The target was a probable molybdenum cofactor guanylyltransferase from Bacteroidota.

Target sequence: MKEPKLKGLVLSGGRSTRMGRDKGSISYHGKSQREYLRELLVPFCQEVFISCNKEQIHDLDGFAVIEDSVEGQGPMIGILSAFQQDPGAAWLTVACDLPFLTQKTVDHLVTHRNASKLATAFHNPETGFPEPLITIWEPEARQSLLDFREAGYLCPRKVLINSDIELLEAVDKEELRNVNHAHEYETVIKKLEERAIFNKAF

Starting minibinder sequence: NMSKEEKEREAEEIEELEEEAEDIFRLLRLMMEEFGEDNPDIQKIHRELQRVYISLLGAEELRRKVDYLIRAALELLERLRRQ

Backbone model:
């Protein structure tokens, strides 16, 4: 039996709660992050879509899009909307949070895709668990994504952690770093101290 | 029997707490690079953080565990820097 066809989905993240900015519109490579990621996926996917909501669709003229078809926020909504559009496809999903991603890493993911498992994803060495920001979701993942969304999770990380997946080591771990890559001790300490003070009120 | 709005608020809080956990992972990695990957005190916090990170806890209990781990990591860092 042949593997499900592979389609691409650029997850057009919502506004950052701290910055109030659309992460997909930021330019790291001389074009929007959405356009950059779409171009990365084109060689590997039968078709590539940008996930969007109603407010974003006007900024995306000229792109193939999948508008959110389910209420809510977060990357699960985009993935579930893609599965609603084509439930028989596998979906290679990429979040705009990955400015350092290159074709080499996408190629490695696709080359090692295991369609007999729920998903194919990279190991995140900091946490010891799968990285949800770039993943191939097989058609069977749709039900698990629905179940965890109903349970109150916005991000599909718990689906990956709790499922039989193909877990790969990244060729270059730096490609999986998100936009908040300032790892100076003092920056991280300050951020955590601020959160500890805020949470102390409870 | 939470309302739809209460469920959405709790889901957002869980996501924020999981992001805070990721910041703790980043701090522990920096500590391992400076003080040794096999440091038993760092490893103890790291393992507890991993258990919390994969948990299916509600927001209230997750907040308490994440707050404890933030303080434990910061206190350990301060102690290690004095050595």
């Amino acid at each position: 039996m042949k593997e499900p066809k592979l389609k691409g989905l650029v997850l057009s993240g919502g506004r950052s709660t701290r910055m109030g900015r659309d992460k997909g519109s930021i330019s790291y490579h001389g074009k929007s992050q959405r356009e950059y990621l779409r171009e990365l996926l084109v060689p590997f996917c039968q078709e590539v879509f940008i996930s969007c909501n109603k407010e974003q669709i006007h900024d995306l003229d000229g792109f193939a899009v999948i508008e959110d078809s389910v209420e809510g926020q977060g990357p699960m909504i985009g993935i579930l909307s893609a599965f609603q559009q084509d439930p028989g496809a596998a979906w290679l999903t990429v979040a705009c949070d990955l400015p350092f991603l290159t074709q080499k890493t996408v190629d490695h993911l696709v080359t090692h895709r295991n369609a007999s498992k729920l998903a194919t994803a990279f190991h995140n060495p900091e946490t010891g668990f799968p990285e949800p920001l770039i993943t191939i979701w097989e058609p069977e993942a749709r039900q698990s994504l629905l179940d965890f969304r109903e349970a109150g999770y916005l991000c599909p990380r718990k689906v990956l952690i709790n499922s039989d997946i193909e877990l790969l080591e990244a060729v270059d771990k730096e490609e999986l770093r998100n936009v908040n890559h300032a790892h100076e001790y003092e920056t991280v300490i300050k951020k955590l101290e601020e959160r500890a003070i805020f949470n102390k009120a409870f | 029997n939470m309302s739809k709005e209460e469920k959405e608020r709790e889901a957002e809080e869980i996501e924020e707490l999981e992001e805070e956990a990721e910041d703790i992972f980043r701090l522990l990695r920096l500590m391992m690079e400076e003080f040794g990957e096999d440091n038993p005190d760092i490893q103890k916090i790291h393992r507890e953080l991993q258990r919390v990170y994969i948990s299916l806890l509600g927001a209230e209990e997750l907040r308490r565990k994440v707050d404890y781990l933030i303080r434990a990591a910061l206190e350990l860092l301060e102690r290690l820097r004095r050595q």

All structures described here were predicted by computer, and every outcome was calculated from the modelled interface rather than measured.

The first candidate combined p.Ala11Pro in the binder's first helix with p.Asp67Gly in its third, and it ranked far worse than the starting design. Ala11 had rested against target Gly152 and Leu154, while Asp67 had hydrogen-bonded to target Asn199. The mutant could not be placed reliably on the target. Proline and glycine both tend to destabilize helices, so either mutation could have been responsible.

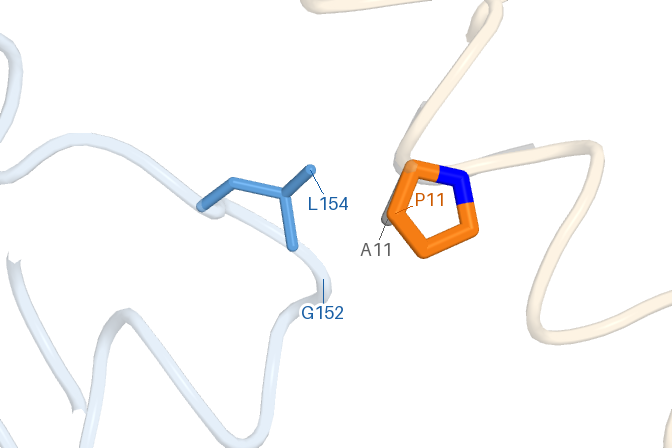
Binder p.Ala11Pro, overlaid on the earlier pose near target Gly152 and Leu154, with the old side chain in gray, the new one in orange and target residues in blue. Dashes in these pictures mark polar contacts in a single prediction; a bond that most other predictions lack is treated as absent in the text.

Pairing p.Phe25His in the first helix with p.Ile70Phe in the third ranked far below the start, which remained the running best. Phe25 had lain against target Thr127 and Ile70 against target Leu192, and with both changed the binding mode became uncertain. A more polar ring at one site or extra bulk at the other might have spoiled the fit, but the two effects could not be separated.

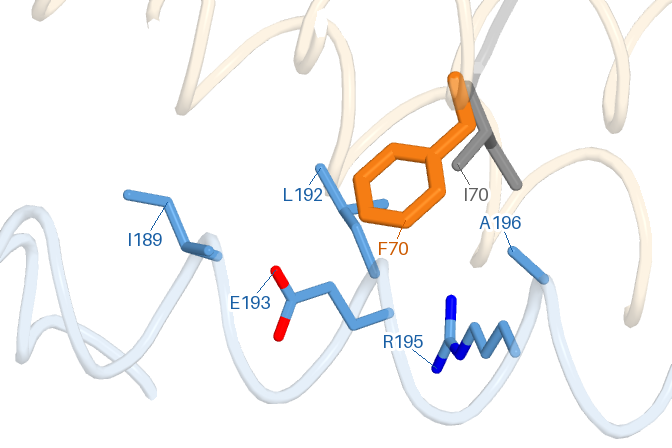
Binder p.Ile70Phe, superimposed on the earlier pose beside target Ile189, Leu192 and Ala196.

With p.Leu74Tyr alone, predicted binding was greatly reduced. Leu74, on the third helix, had met Leu192 and Glu193 of a target helix. No dependable pose emerged for the tyrosine variant. Its long, rigid ring was probably hard to accommodate where the two helices came together.

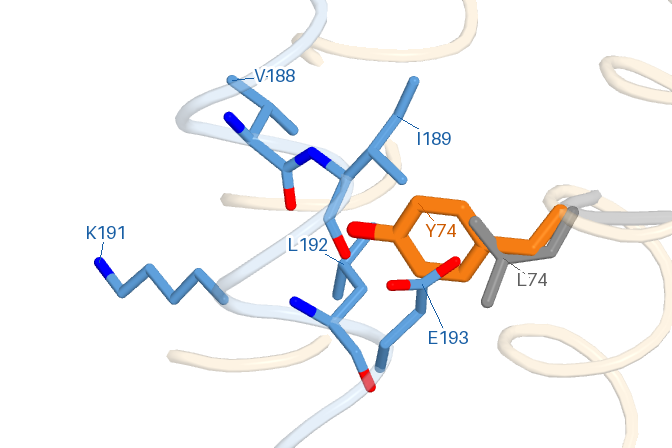
Binder p.Leu74Tyr, laid onto the earlier pose alongside target Ile189, Leu192 and Glu193.

The mutation p.Ala11Thr ranked lower than the running best. Alanine's methyl group had sat against the target loop at Gly152 and Leu154, whereas the threonine variant had no well-defined placement. Threonine branches close to the backbone and suits helices less well, so it may have crowded the loop or weakened the binder's own helix.

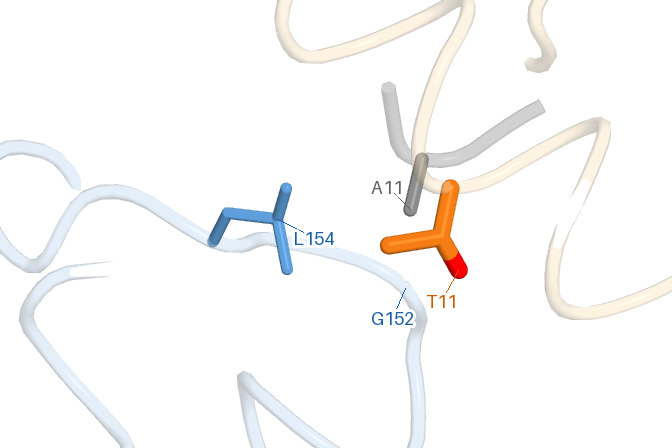
Binder p.Ala11Thr beside target Gly152 and Leu154.

In the loop after the binder's second helix, p.Leu56Glu reduced predicted binding. The leucine had nestled against target Tyr153 and Lys158. A glutamate might have been expected to pair with that lysine, but the prediction gave no trustworthy complex. The site seemed to favor a nonpolar partner for the tyrosine ring and the hydrocarbon stem of the lysine.

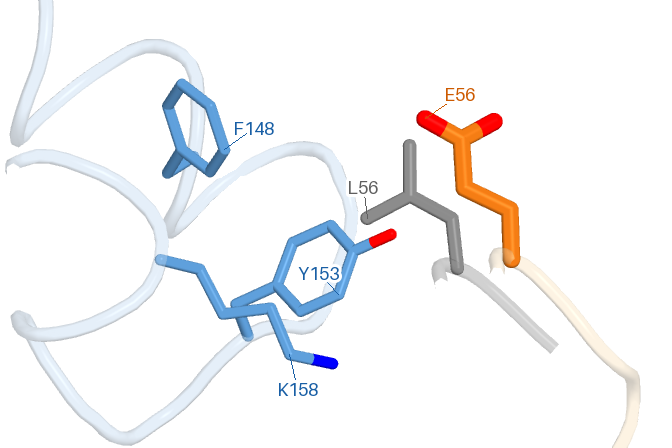
Binder p.Leu56Glu with target Phe148, Tyr153 and Lys158.

The candidate carrying only p.Phe25Asn ranked far worse. A small amide replaced the ring that had covered target Thr127, and the binder could no longer be positioned with any certainty. This showed that a change at position 25 could do great harm by itself. The histidine candidate, despite its second mutation, was consistent with the same need for a broad hydrophobic face.

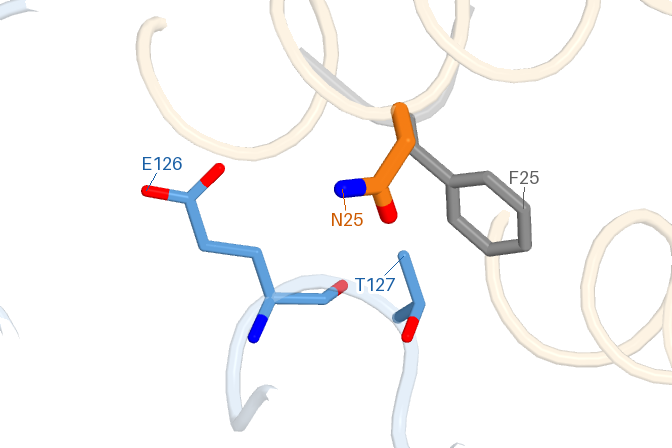
Binder p.Phe25Asn next to target Glu126 and Thr127.

Two first-helix mutations, p.Glu20Leu and p.Met31Lys, together ranked below the running best. Glu20 had lain along target Arg195, and Met31 had only grazed target Tyr185. The new complex was too uncertain to interpret. Removing an acid beside an arginine could have been costly, as could putting a charge in place of methionine.

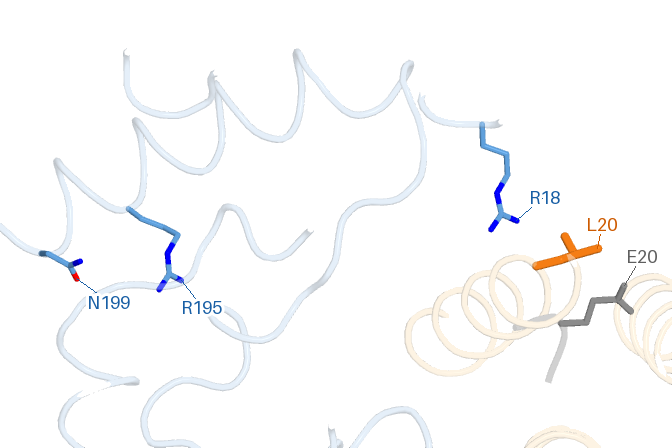
Binder p.Glu20Leu near target Arg18, Arg195 and Asn199.

When p.Glu12Met was combined with p.Met31Arg, again in the first helix, predicted binding was reduced. Met12 made fuller contact with target Gln73 than the glutamate had, but Arg31 held no consistent partner. Elsewhere, binder Arg26 gained a hydrogen bond to target Asn178, while binder Ala11 and Ile14 lost touch with target Gly152 and Tyr153, and binder Glu15 lost its salt bridge to target Arg157. Those losses may have outweighed the gains. Both candidates with a positive charge at position 31 had ranked lower, though neither tested it alone.

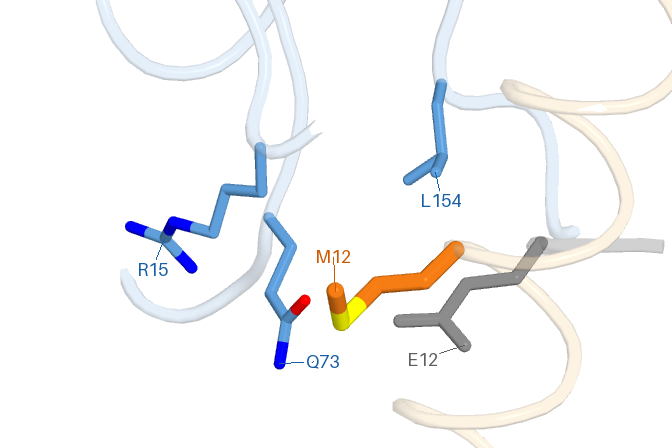
Binder p.Glu12Met with target Arg15, Gln73 and Leu154.

Next came p.Glu15Tyr in the first helix, which ranked far higher and became the running best. The glutamate had touched target Leu154 and formed a salt bridge with Arg157. Tyrosine kept the Leu154 contact and extended across target Pro75 and Cys155. Binder Arg26 also gained a salt bridge to target Glu184, binder Tyr53 met target Lys158, and a backbone hydrogen bond linked binder Leu56 to target Tyr153.

In exchange, binder positions 15 and 18 both gave up their salt bridges to target Arg157, and binder Lys4 lost its bridge to target Glu71. Exposed ion pairs compete with water and often contribute little, so covering a largely nonpolar patch with a ring was plausibly worth much more. Subsequent candidates were built on this design.

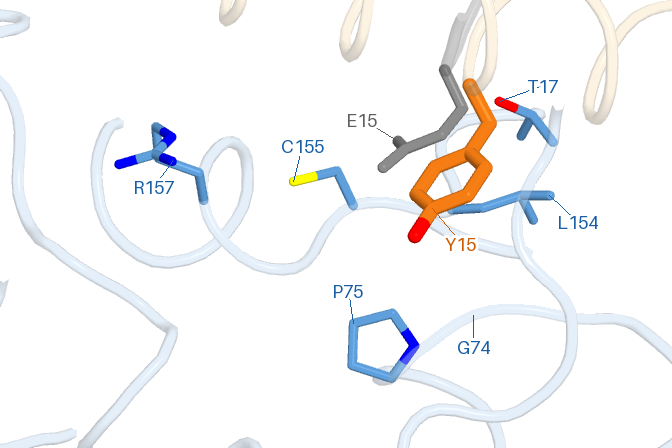
Binder p.Glu15Tyr among target Pro75, Leu154, Cys155 and Arg157.

The loop mutation p.Leu57Ile ranked far worse than the new running best. Leu57 had made a backbone hydrogen bond with target Tyr153, and the isoleucine variant gave no reliable pose. That contact alone did not explain so large an effect, although branching nearer the main chain might have altered the shape of the loop.

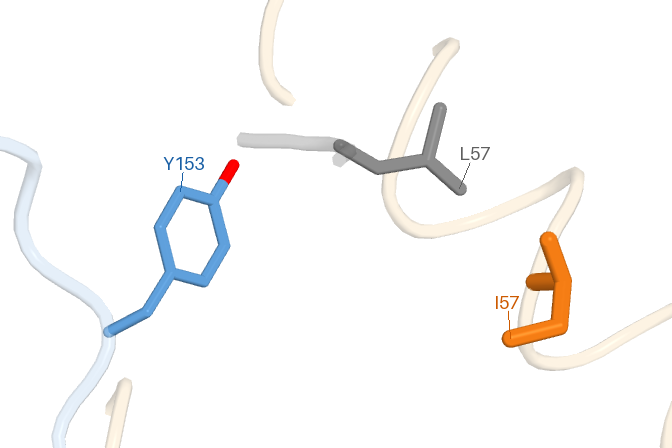
Binder p.Leu57Ile, overlaid on the earlier pose next to target Tyr153.

Introducing p.Ala11Lys sharply reduced predicted binding. The lysine still touched target Gly152 and added a hydrogen bond to the backbone of target Arg149, but alanine's contact with target Leu154 was gone. Taken with the threonine and, less directly, the proline, this suggested that a small, helix-friendly residue let the first helix sit closest to the target loop. An extra hydrogen bond was apparently no substitute for that fit.

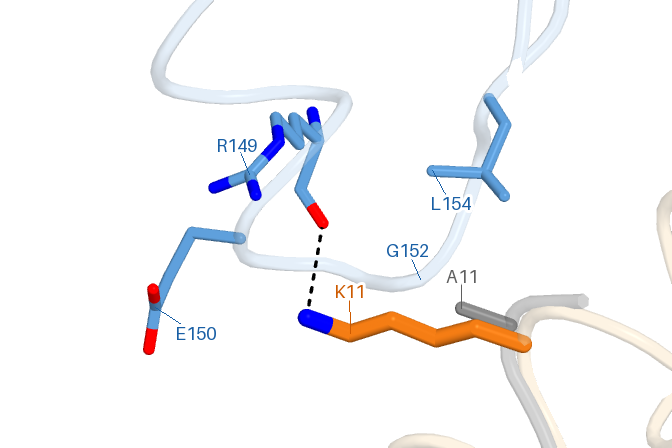
Binder p.Ala11Lys beside target Arg149, Gly152 and Leu154.

With p.Tyr15Phe, predicted binding was essentially unchanged, and the running best kept its tyrosine. Phenylalanine covered the same target residues, Pro75, Leu154 and Cys155, and also reached the target's Arg15. The hydroxyl therefore looked dispensable, with the benefit most likely coming from the ring.

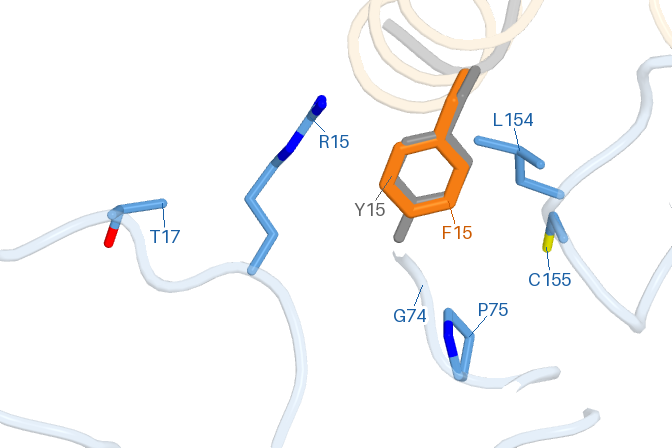
Binder p.Tyr15Phe with target Arg15, Pro75, Leu154 and Cys155.

A candidate with p.Gln50Lys in the second helix and p.Arg63Ser in the third ranked much lower. Gln50 had hydrogen-bonded to the backbone of target Thr127 while leaning on Phe129, and Arg63 had hydrogen-bonded to target Asn199. The mutant's position on the target was unresolved. Lysine cannot reproduce an amide's bonding geometry, and serine lacks arginine's reach, so either could have removed an anchor.

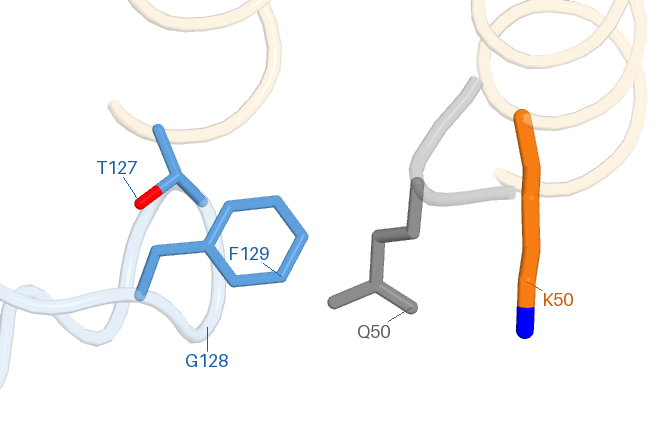
Binder p.Gln50Lys, superimposed on the earlier pose by target Thr127, Gly128 and Phe129.

Back in the first helix, p.Tyr15Arg ranked far below the running best. Arginine stayed against target Leu154 but gave up Pro75 and Cys155, and it brought a positive charge close to target Arg18. Poorer coverage and charge repulsion were the likely costs, and a new contact between binder Met31 and target Tyr185 did not offset them. Residues of either charge had now fared much worse at position 15 than the two aromatics.

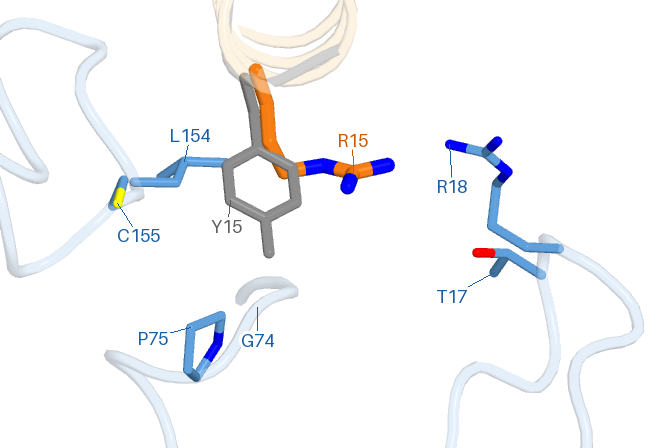
Binder p.Tyr15Arg near target Arg18, Pro75, Leu154 and Cys155.

Together, p.Arg29Ser in the first helix and p.Leu56Phe in the loop improved predicted binding, and both were carried forward in a new running best. Arg29 had formed a salt bridge with target Glu126 but also sat near the like charge of target Arg177. Serine still touched Glu126 and shed both the bridge and the repulsion. Phe56 preserved leucine's contacts with target Tyr153 and Lys158, including the backbone hydrogen bond to Tyr153, and reached further to target Phe148.

Around them, binder Phe25 traded target Glu126 for Phe129, and binder Met31 settled against target Tyr185. Target Lys158 gained a backbone hydrogen bond with binder Ser55 while losing its packing against binder Tyr53. A larger hydrophobic group at position 56 made sense given the poor showing of glutamate there, but neither mutation was tested alone, so the gain belonged to the pair.

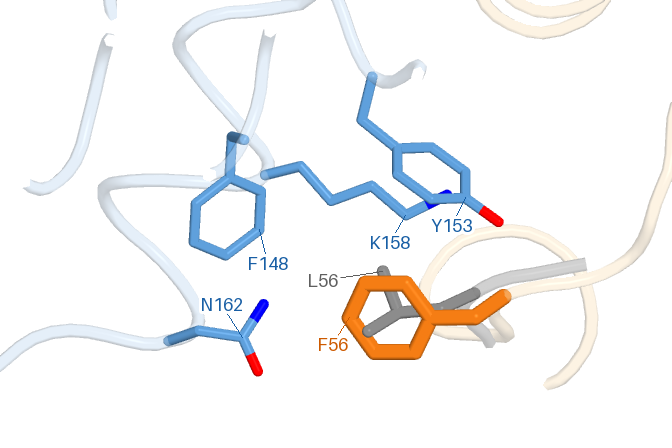
Binder p.Leu56Phe among target Phe148, Tyr153, Lys158 and Asn162.

The mutation p.Glu34Thr, toward the end of the first helix, left the ranking about level and was not kept. Glu34 had hydrogen-bonded to target Tyr185, which the shorter threonine only brushed. Binder Met31 also slipped off Tyr185, and target Lys158 lost its backbone hydrogen bond with binder Tyr53 and its contact with binder Phe56. These interactions seemed to add little on balance.

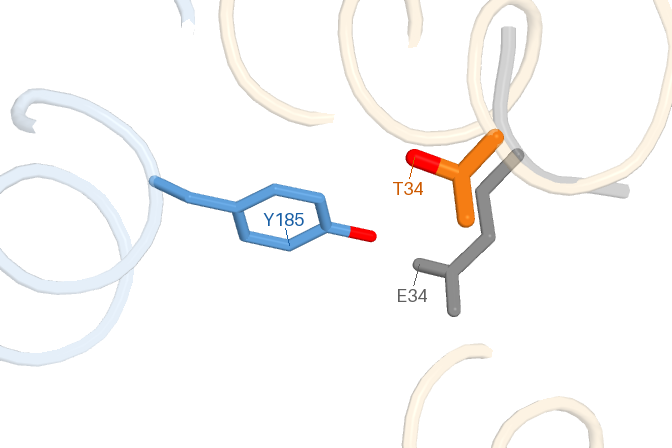
Binder p.Glu34Thr beside target Tyr185.

Combining p.Tyr15Phe with p.Glu20Thr made no appreciable difference to predicted binding, so the running best stood. Phe15 again covered target Pro75, Leu154 and Cys155. Thr20 remained against target Arg195, with a hydrogen bond replacing glutamate's salt bridge, while binder Phe56 lost contact with target Lys158. A neutral polar partner for Arg195 thus appeared sufficient, at least in this combination.

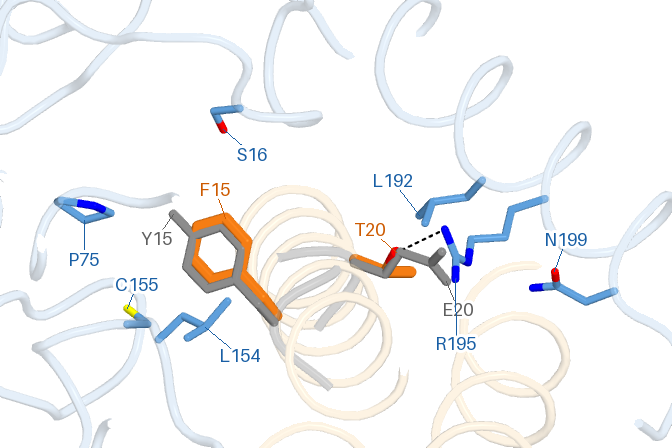
Binder p.Tyr15Phe and p.Glu20Thr with target Pro75, Leu154, Cys155 and Arg195.

The best design overall carried p.Glu15Tyr, p.Arg29Ser and p.Leu56Phe. It ranked far higher than the start, and its interface was predicted with confidence.

Final minibinder sequence: NMSKEEKEREAEEIYELEEEAEDIFRLLSLMMEEFGEDNPDIQKIHRELQRVYISFLGAEELRRKVDYLIRAALELLERLRRQ

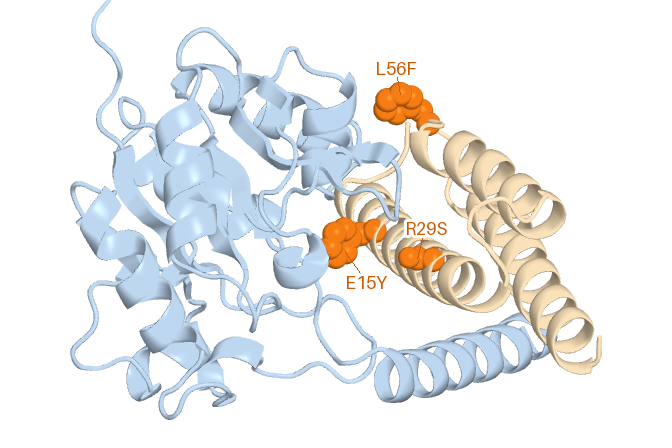
The whole final complex, with the target in pale blue, the binder in pale orange and the side chains that differ from the start as orange spheres.

Against this target, the predictions most clearly favored an aromatic ring at binder position 15, either tyrosine or phenylalanine, spread over target Pro75, Leu154 and Cys155. They also favored a small alanine at position 11 against target Gly152 and Leu154, phenylalanine at 25 over target Thr127 and Phe129, and a hydrophobic residue at 56 beside target Tyr153. The best-ranked arrangement had phenylalanine at 56 together with a small, uncharged serine at 29. Leucine was preferred at 57 in the loop and at 74 against target Leu192.

Binder Gln50, Asp67 and Ile70 looked worth preserving for their contacts with target Thr127, Asn199 and Leu192 respectively, although each was changed only alongside another residue. Positions 20 and 34 appeared more forgiving, with threonine tolerated in place of glutamate. The predictions argued against charge at 15 or 56, a polar replacement at 25, anything larger than alanine at 11, isoleucine at 57 and a bulky ring at 74. Overall, they favored close, well-sized coverage of the target's nonpolar patches over additional salt bridges or hydrogen bonds.